The target was bacterial thioredoxin: MASQDVLILDAKTFDLEITKKGGGPLLVDFWAEWCGPCRIMGPIVDKVAARFKGTARVGKVDVDENQALAARYAVVSIPTLLLFKDGQVVEHLVGTTTEENLVRLIEQHNS

The starting antibody Fv, numbered sequentially along each chain, was: VH: QVQLQQSGGGLVQPGGSMKIFCAASGFIFFMTELDWVRQSPEKGLEWVAEIIKFVNDYETYYAESVKGRFTITRDDSKSRMSLQMNSLRAEDTGIYYCSGILVSGIYWGQGTTVTVSS VL: DIQLTQTPLSLPVSLGDQASISCRSSQSLVDDEGDNLLHWYLQKPGQSPKLLIYKASKRFSGVPDRFSGSGSGTDFTLKISSVEAEDLGVYFCSQTLTGTTFGGGTKLEIK

The two are predicted to dock like this:
Amino acid sequence: MASQDVLILDAKTFDLEITKKGGGPLLVDFWAEWCGPCRIMGPIVDKVAARFKGTARVGKVDVDENQALAARYAVVSIPTLLLFKDGQVVEHLVGTTTEENLVRLIEQHNS
Amino acid sequence: QVQLQQSGGGLVQPGGSMKIFCAASGFIFFMTELDWVRQSPEKGLEWVAEIIKFVNDYETYYAESVKGRFTITRDDSKSRMSLQMNSLRAEDTGIYYCSGILVSGIYWGQGTTVTVSS
Amino acid sequence: DIQLTQTPLSLPVSLGDQASISCRSSQSLVDDEGDNLLHWYLQKPGQSPKLLIYKASKRFSGVPDRFSGSGSGTDFTLKISSVEAEDLGVYFCSQTLTGTTFGGGTKLEIK
């Protein structure tokens, strides 16, 4: 079940989100429908989005529909999660991770 | 072209050690997560180990059946992942594959046979 | 752990034959969204394995429509309606519901 708190990002909406001032960190999950392990991250990013509602943002980018965006950020493997703060990548995770790890990373940049 | 080229393997006695390799080409190696998967007639394909990137470090994870005996490492300067296998048992016999999930698809090496027999 | 049993282990065919490969799971592979997290791969001689079918029945991009997947829960089938020389190799099923496990493989080869 996809959370309404998770942004579905394409190149245009991604650019709008990373240039926002005062929106807090943006966590982006790069994924594909055919990627089995990518399914593990869905429920986890939903929980993170709900937890940080109002203080950080969470989005997803489908790499099949957004190949140029994935290439722009050197996303080679999936799942990959990038944490943006003030338009810059501040954390890079390749592979699956836990809700606890993501919460810790977002809190480190949420000031 | 993305390729995962494997090497090493062969016959080893129980209790022995062996190291197998997976060399990558056609993609940015240090930006990837890679796995070892093995195959036997009794268990089919079995996930063995992975090495992932978490922030500034690599983290390693192992199947319970190999934990403490196997060590996955990577050498980014050679675009190569290795699996050091110690205290080998007959049940470790199989074909070992490296594998990765990239933006362009899912890739596997050609397989490396490890035989543990006296 | 979820075990996958493929049958047959070897499938000799003539070109143009229909082929059918079975994968049985020790547990249901249906997730919370109702998807069957069972996938099919082909490794042709000298090549990396390639995804054919994901979520039991969905063809990956570029896969010919002579490949079809069916089944749900614990019993799954891959069919090739008319075998071509380029279809020869080893077929694997894989599940991603809990961790990752694989079938033992089915070698499709010429009679």

All structures and binding effects were computed rather than measured, and they may be mistaken.

In step 1, heavy M31R/I52L/I101P gave a far poorer predicted binder than the starting design. The variant could not be placed reliably on the target. In the parent, heavy Met31 had rested on target His92 and heavy Ile52 had grazed Val94 and Thr96. Heavy Ile101 had covered target Trp34, Cys35, Pro37 and Ile78 and formed a backbone hydrogen bond with Ile78. Proline lacks an amide hydrogen and may have distorted this CDR-H3 contact, although no replacement was tested alone.

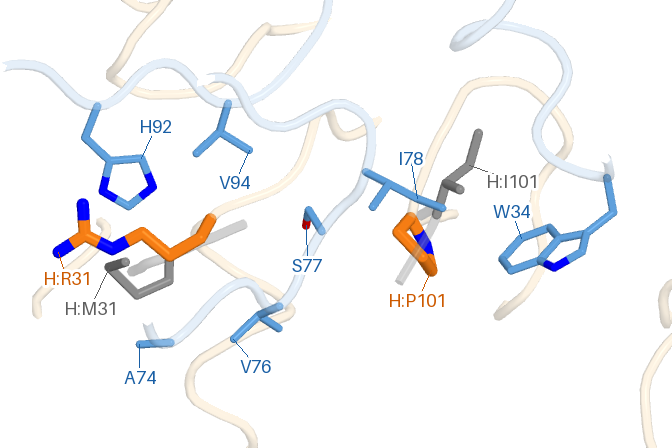
Heavy I101P and M31R laid onto the parent's pose near target Trp34, Ile78 and His92, with old side chains gray, new ones orange and target residues blue. Throughout, dashed lines are the polar contacts of just the one model drawn; only those that persist from model to model count as bonds in the text.

Step 2, heavy M31P/E33Q/V55N, was superior by the score and became the parent. Heavy Val55 had packed against target Leu105, whereas Asn55 formed a backbone hydrogen bond with Thr96 and further hydrogen bonds to Thr97 and Asn101, polar partners suited to an amide. Heavy Gln33 settled on target Pro37, where glutamate had only brushed Ser77 and Val94. Heavy Pro31 gave up the contact with target His92.

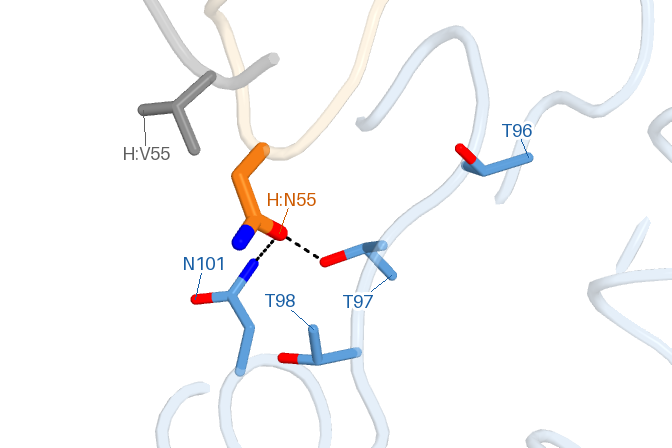
Heavy V55N beside target Thr96, Thr97 and Asn101, with the old binder laid onto the new pose.

Heavy K53I with light T96D/T100Q, in step 3, was predicted to stabilize the complex and was carried forward. Heavy Ile53 kept the lysine's contact with target Val94, extended it to Gly95 and added backbone hydrogen bonding to Thr96. A branched hydrocarbon plausibly suited this nonpolar patch. Light Asp96 formed a salt bridge with target Arg39, though light Asp31 lost its own. Position 100 of the light chain stayed clear of the target.

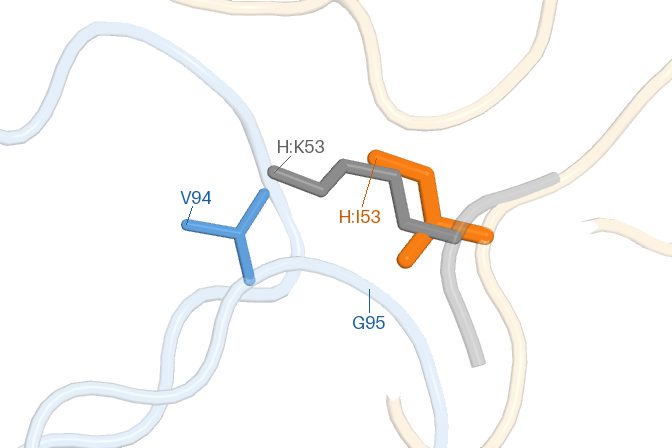
Heavy K53I beside target Val94 and Gly95.

In step 4, heavy F29L/I52G/N56G was inferior by the score. Heavy Leu29 lay on target Val76 as phenylalanine had, and the glycines replaced residues with little or no contact. Heavy Thr32 lost its packing on target Pro79, but heavy Ile101 gained Cys35 and Ile78, so the contacts gave no clear explanation.

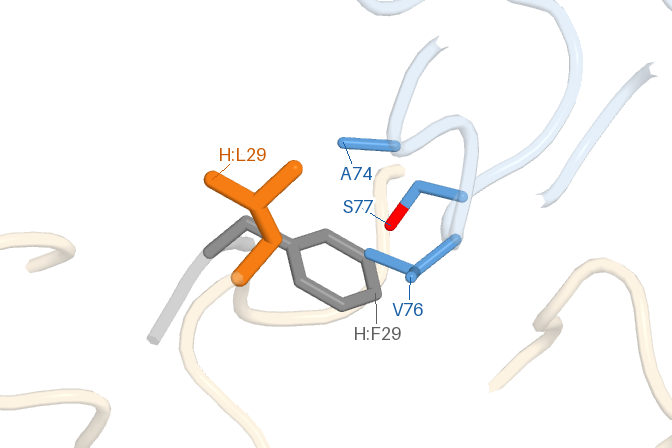
Heavy F29L near target Ala74, Val76 and Ser77.

Step 5 combined heavy F29M/F54Y with light F60E and was expected to hurt binding severely. Heavy Met29 retained target Val76 and reached Val94, while heavy Tyr54 covered Thr96, Thr97 and Thr98 just as phenylalanine had. Light Glu60, however, scarcely reached target Trp34, against which Phe60 had packed. Exchanging an aromatic ring for a charge beside this indole was a likely cost. Heavy Phe30 also lost its backbone hydrogen bond to target Ser77.

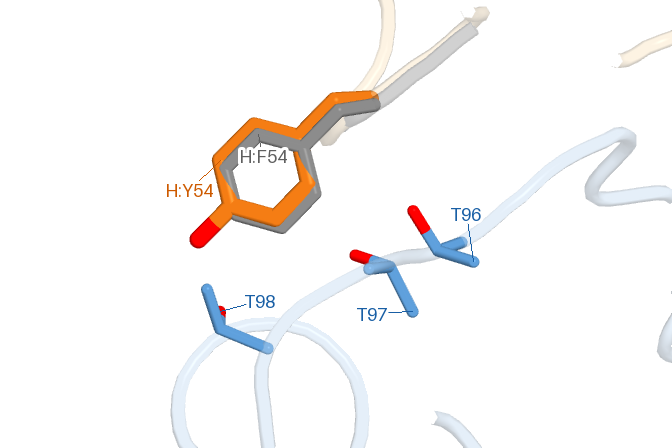
Heavy F54Y beside target Thr96, Thr97 and Thr98.

A poorer predicted binder came from heavy F29L/N55D/L102G in step 6. Heavy Leu29 still met target Val76, and heavy Asp55 kept the asparagine's hydrogen bonds and added one to Asn101. Heavy position 102 made only glancing contacts with either residue. Elsewhere, heavy Phe30, Thr32 and Val103 lost contacts with target Ser77, Pro79 and Ile78, respectively, perhaps because a glycine loosened CDR-H3.

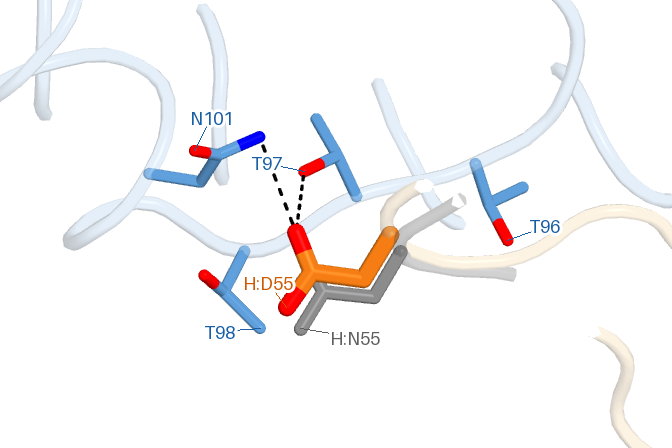
Heavy N55D beside target Thr96, Thr97 and Asn101.

Step 7, heavy F30H/V103S with light D96W, left the score about level, and the parent was retained. Heavy His30 preserved the backbone hydrogen bond to target Ser77. Heavy Ser103 gave up the valine's packing on target Val63, Val75 and Ile78 but hydrogen-bonded to the backbone of Val75 and Val76. Light Trp96 could not form the salt bridge to target Arg39, which passed back to light Asp31. These exchanges may have offset one another.

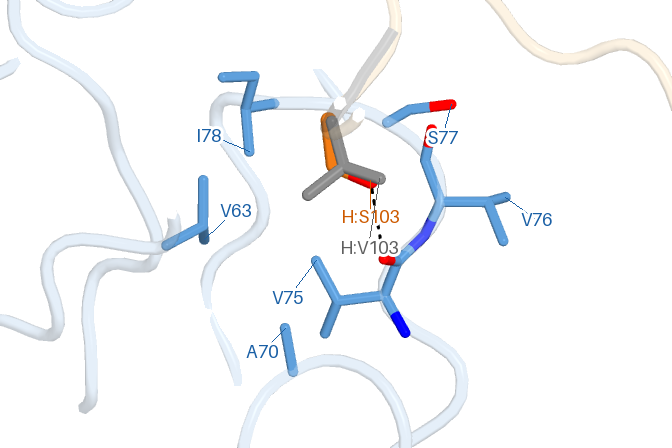
Heavy V103S among target Val63, Val75, Val76 and Ile78.

In step 8, heavy F29M/F54Y with light E33K was predicted to destabilize the complex. Both heavy replacements kept their predecessors' packing, although heavy Thr32 lost target Pro79. Light Lys33 lacked even the glutamate's faint contact with target Met1. The same heavy pair had fared much worse in step 5, which suggested that light F60E accounted for the extra penalty there.

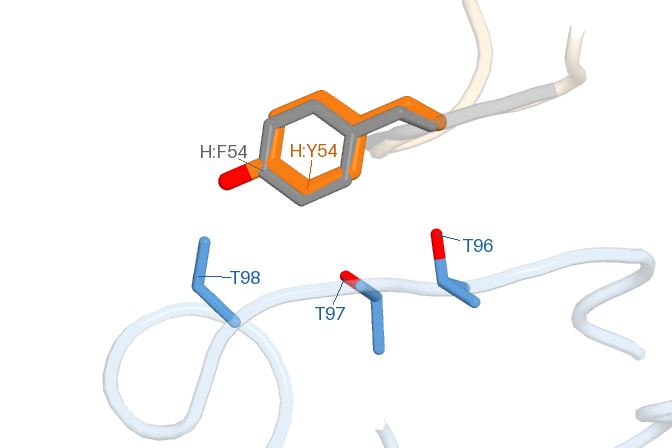
Heavy F54Y next to target Thr96, Thr97 and Thr98.

Heavy F30V/N56G with light Y54F, in step 9, yielded a better predicted binder and became the parent. Heavy Val30 kept the hydrogen bond to target Ser77, as expected of a bond made through the backbone, and heavy Gly56 shed only a marginal contact with Leu93. Light Phe54, a framework residue, packed on target Glu33 and Trp34 as tyrosine had, so the hydroxyl appeared dispensable. Heavy Ile101 gained packing on target Trp34, and a closer nonpolar fit around this ring may have explained the gain.

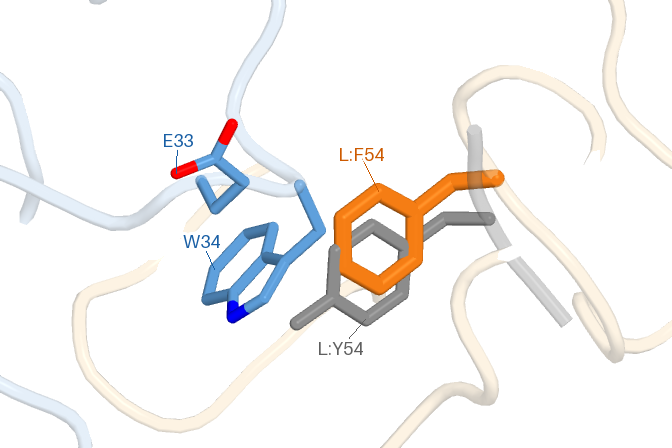
Light Y54F against target Glu33 and Trp34.

Step 10, heavy I53S/N55D/G105D, was far inferior by the score. Heavy Ser53 retained the backbone hydrogen bonds to target Thr96 but lost the isoleucine's packing on Val94 and Gly95. Heavy Asp55 again added a hydrogen bond to target Asn101, and heavy Asp105, like glycine, only skimmed Trp34. The uncovered nonpolar patch and the cost of desolvating new carboxylates were both plausible causes.

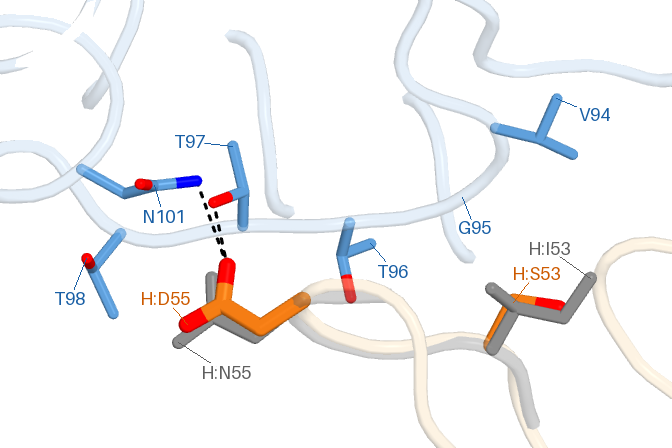
Heavy N55D and I53S along target Val94, Gly95, Thr96, Thr97 and Asn101.

In step 11, heavy I101K/L102I with light F54D was predicted to destabilize the complex greatly. Heavy Lys101 still lay on target Trp34 but lost Pro37, and heavy Ile102 kept only the light touch on Trp34 from the leucine's loose contacts. Light Asp54 left target Glu33 and Trp34 altogether. Charges had replaced two nonpolar partners of the tryptophan, and the aspartate may also have been repelled by target Glu33.

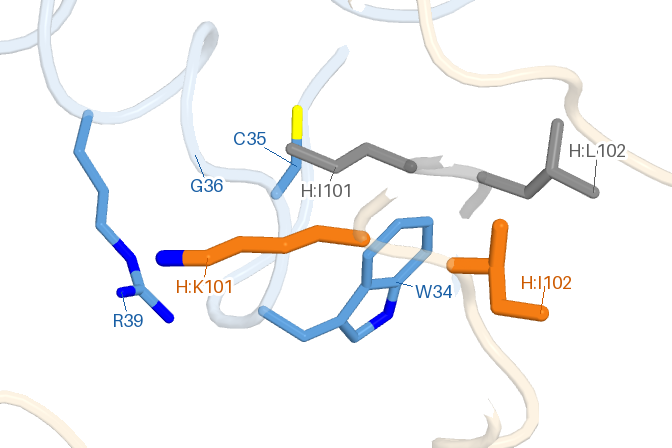
Heavy I101K and L102I near target Trp34, Cys35 and Gly36, with the old binder laid onto the new pose.

Step 12 introduced heavy F54S with light K55Y/D96A and was expected to hurt binding. Heavy Ser54 offered a hydrogen bond to target Thr96 in place of a ring spanning Thr96, Thr97 and Thr98. Light Tyr55 packed on target Arg39 but forfeited the lysine's salt bridge with Glu33. Light Ala96 lost the salt bridge to target Arg39, which light Asp31 again took over, making the first two replacements the likelier causes.

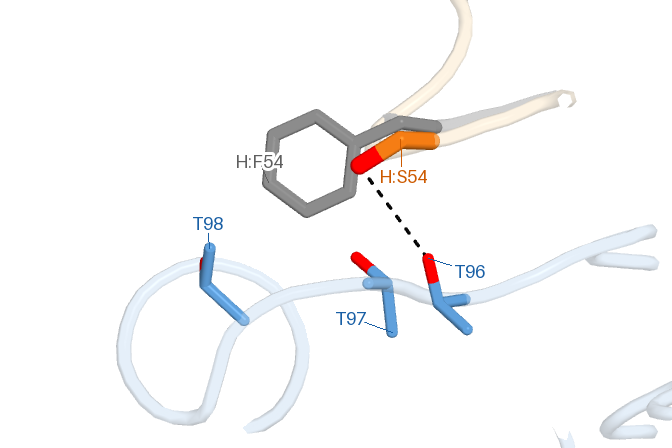
Heavy F54S beside target Thr96, Thr97 and Thr98.

Heavy T32I/S104Y with light D31F gave a poorer predicted binder in step 13. Heavy Ile32 matched the threonine's packing on target Ser77, Ile78, Pro79, Val94 and Gly95, but had no hydroxyl to bond to the Ile78 backbone, a loss that may have mattered at so enclosed a site. Heavy Tyr104 made no more contact with target Trp34 than serine had. Light Phe31 packed on target Arg39, which aspartate had only grazed.

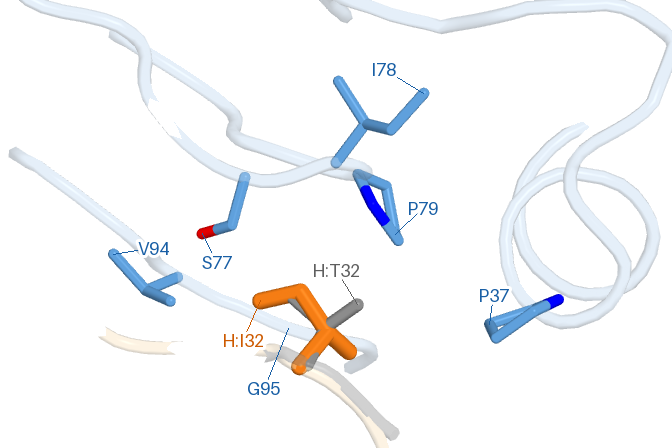
Heavy T32I among target Ser77, Ile78, Pro79, Val94 and Gly95.

In step 14, heavy I53Y with light E33I/K58R proved inferior by the score. Heavy Tyr53 kept target Val94 but lost Gly95 and part of the hydrogen bonding to Thr96, suggesting that the ring fitted less well than isoleucine. Light Arg58 preserved the salt bridge to target Glu33 without the lysine's packing, and light Ile33 dropped faint contacts with Met1 and Pro43. Heavy Ile101 also lost target Trp34, and light Asp96 lost Arg39.

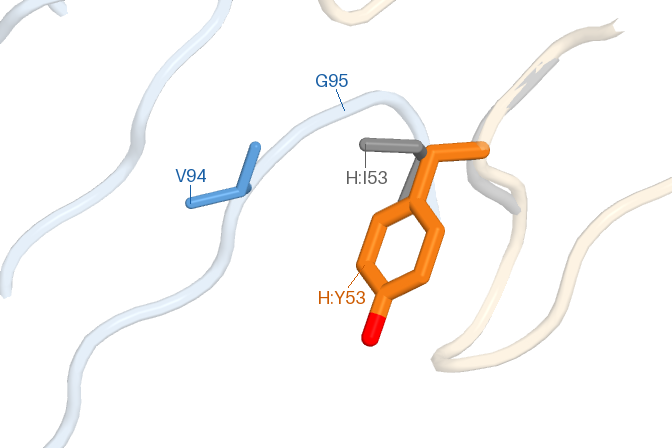
Heavy I53Y beside target Val94 and Gly95.

Step 15, heavy I53V/N55Y/G105W, was expected to hurt binding markedly. The shorter heavy Val53 held target Gly95 but no longer packed on Val94. Heavy Tyr55 kept the backbone bond with target Thr96 and lay on Asn101, but lost the asparagine's hydrogen bond and packing with Thr97. Heavy Trp105 added bulk without gaining on target Trp34. As in step 10, which altered the same positions, either a poorer CDR-H2 fit or the loss of heavy Gly105 could have been responsible.

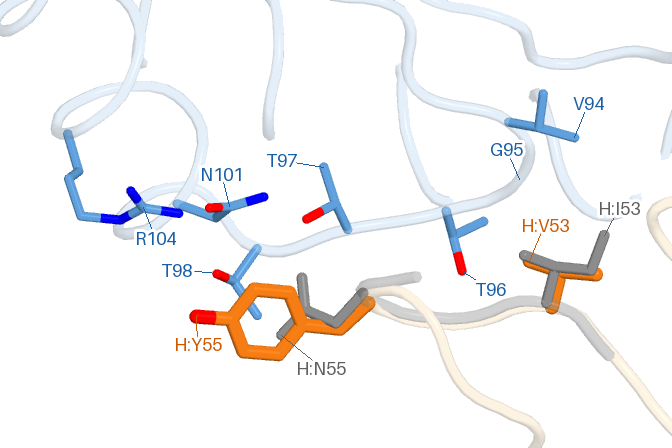
Heavy N55Y and I53V along target Val94, Gly95, Thr96, Thr97 and Asn101.

The best design was that of step 9, a far better predicted binder than the start, with a confidently modelled interface. It carried heavy F30V/M31P/E33Q/K53I/V55N/N56G and light Y54F/T96D/T100Q.

Its sequence was: VH: QVQLQQSGGGLVQPGGSMKIFCAASGFIFVPTQLDWVRQSPEKGLEWVAEIIIFNGDYETYYAESVKGRFTITRDDSKSRMSLQMNSLRAEDTGIYYCSGILVSGIYWGQGTTVTVSS VL: DIQLTQTPLSLPVSLGDQASISCRSSQSLVDDEGDNLLHWYLQKPGQSPKLLIFKASKRFSGVPDRFSGSGSGTDFTLKISSVEAEDLGVYFCSQDLTGQTFGGGTKLEIK

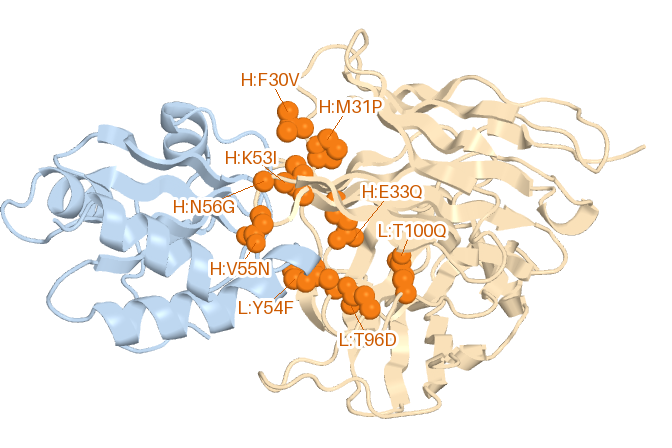
The final complex, with the target pale blue, the binder pale orange and side chains that differ from the start as orange spheres.

Although replacements were only tested in groups, the predictions favored nonpolar cover for target Trp34, from aromatic light Phe54 and Phe60 and aliphatic heavy Ile101 and Ile106. Along target Val94 to Thr98, they favored heavy Ile53 for its fit, the ring of Phe54 and the neutral amide of Asn55, supported by backbone hydrogen bonds to Thr96. Target Val75 to Pro79 was held by the hydroxyl and packing of heavy Thr32 and by backbone bonds from heavy positions 30 and 103, where side-chain identity appeared less critical. Charge was best kept complementary, with light Lys55 and Lys58 facing target Glu33 and an aspartate at light 96 or 31 facing Arg39. The predictions disfavored variants that put charges in place of the tryptophan's nonpolar partners, proline at heavy 101, a smaller or bulkier residue instead of heavy Ile53, or a side chain at heavy Gly105.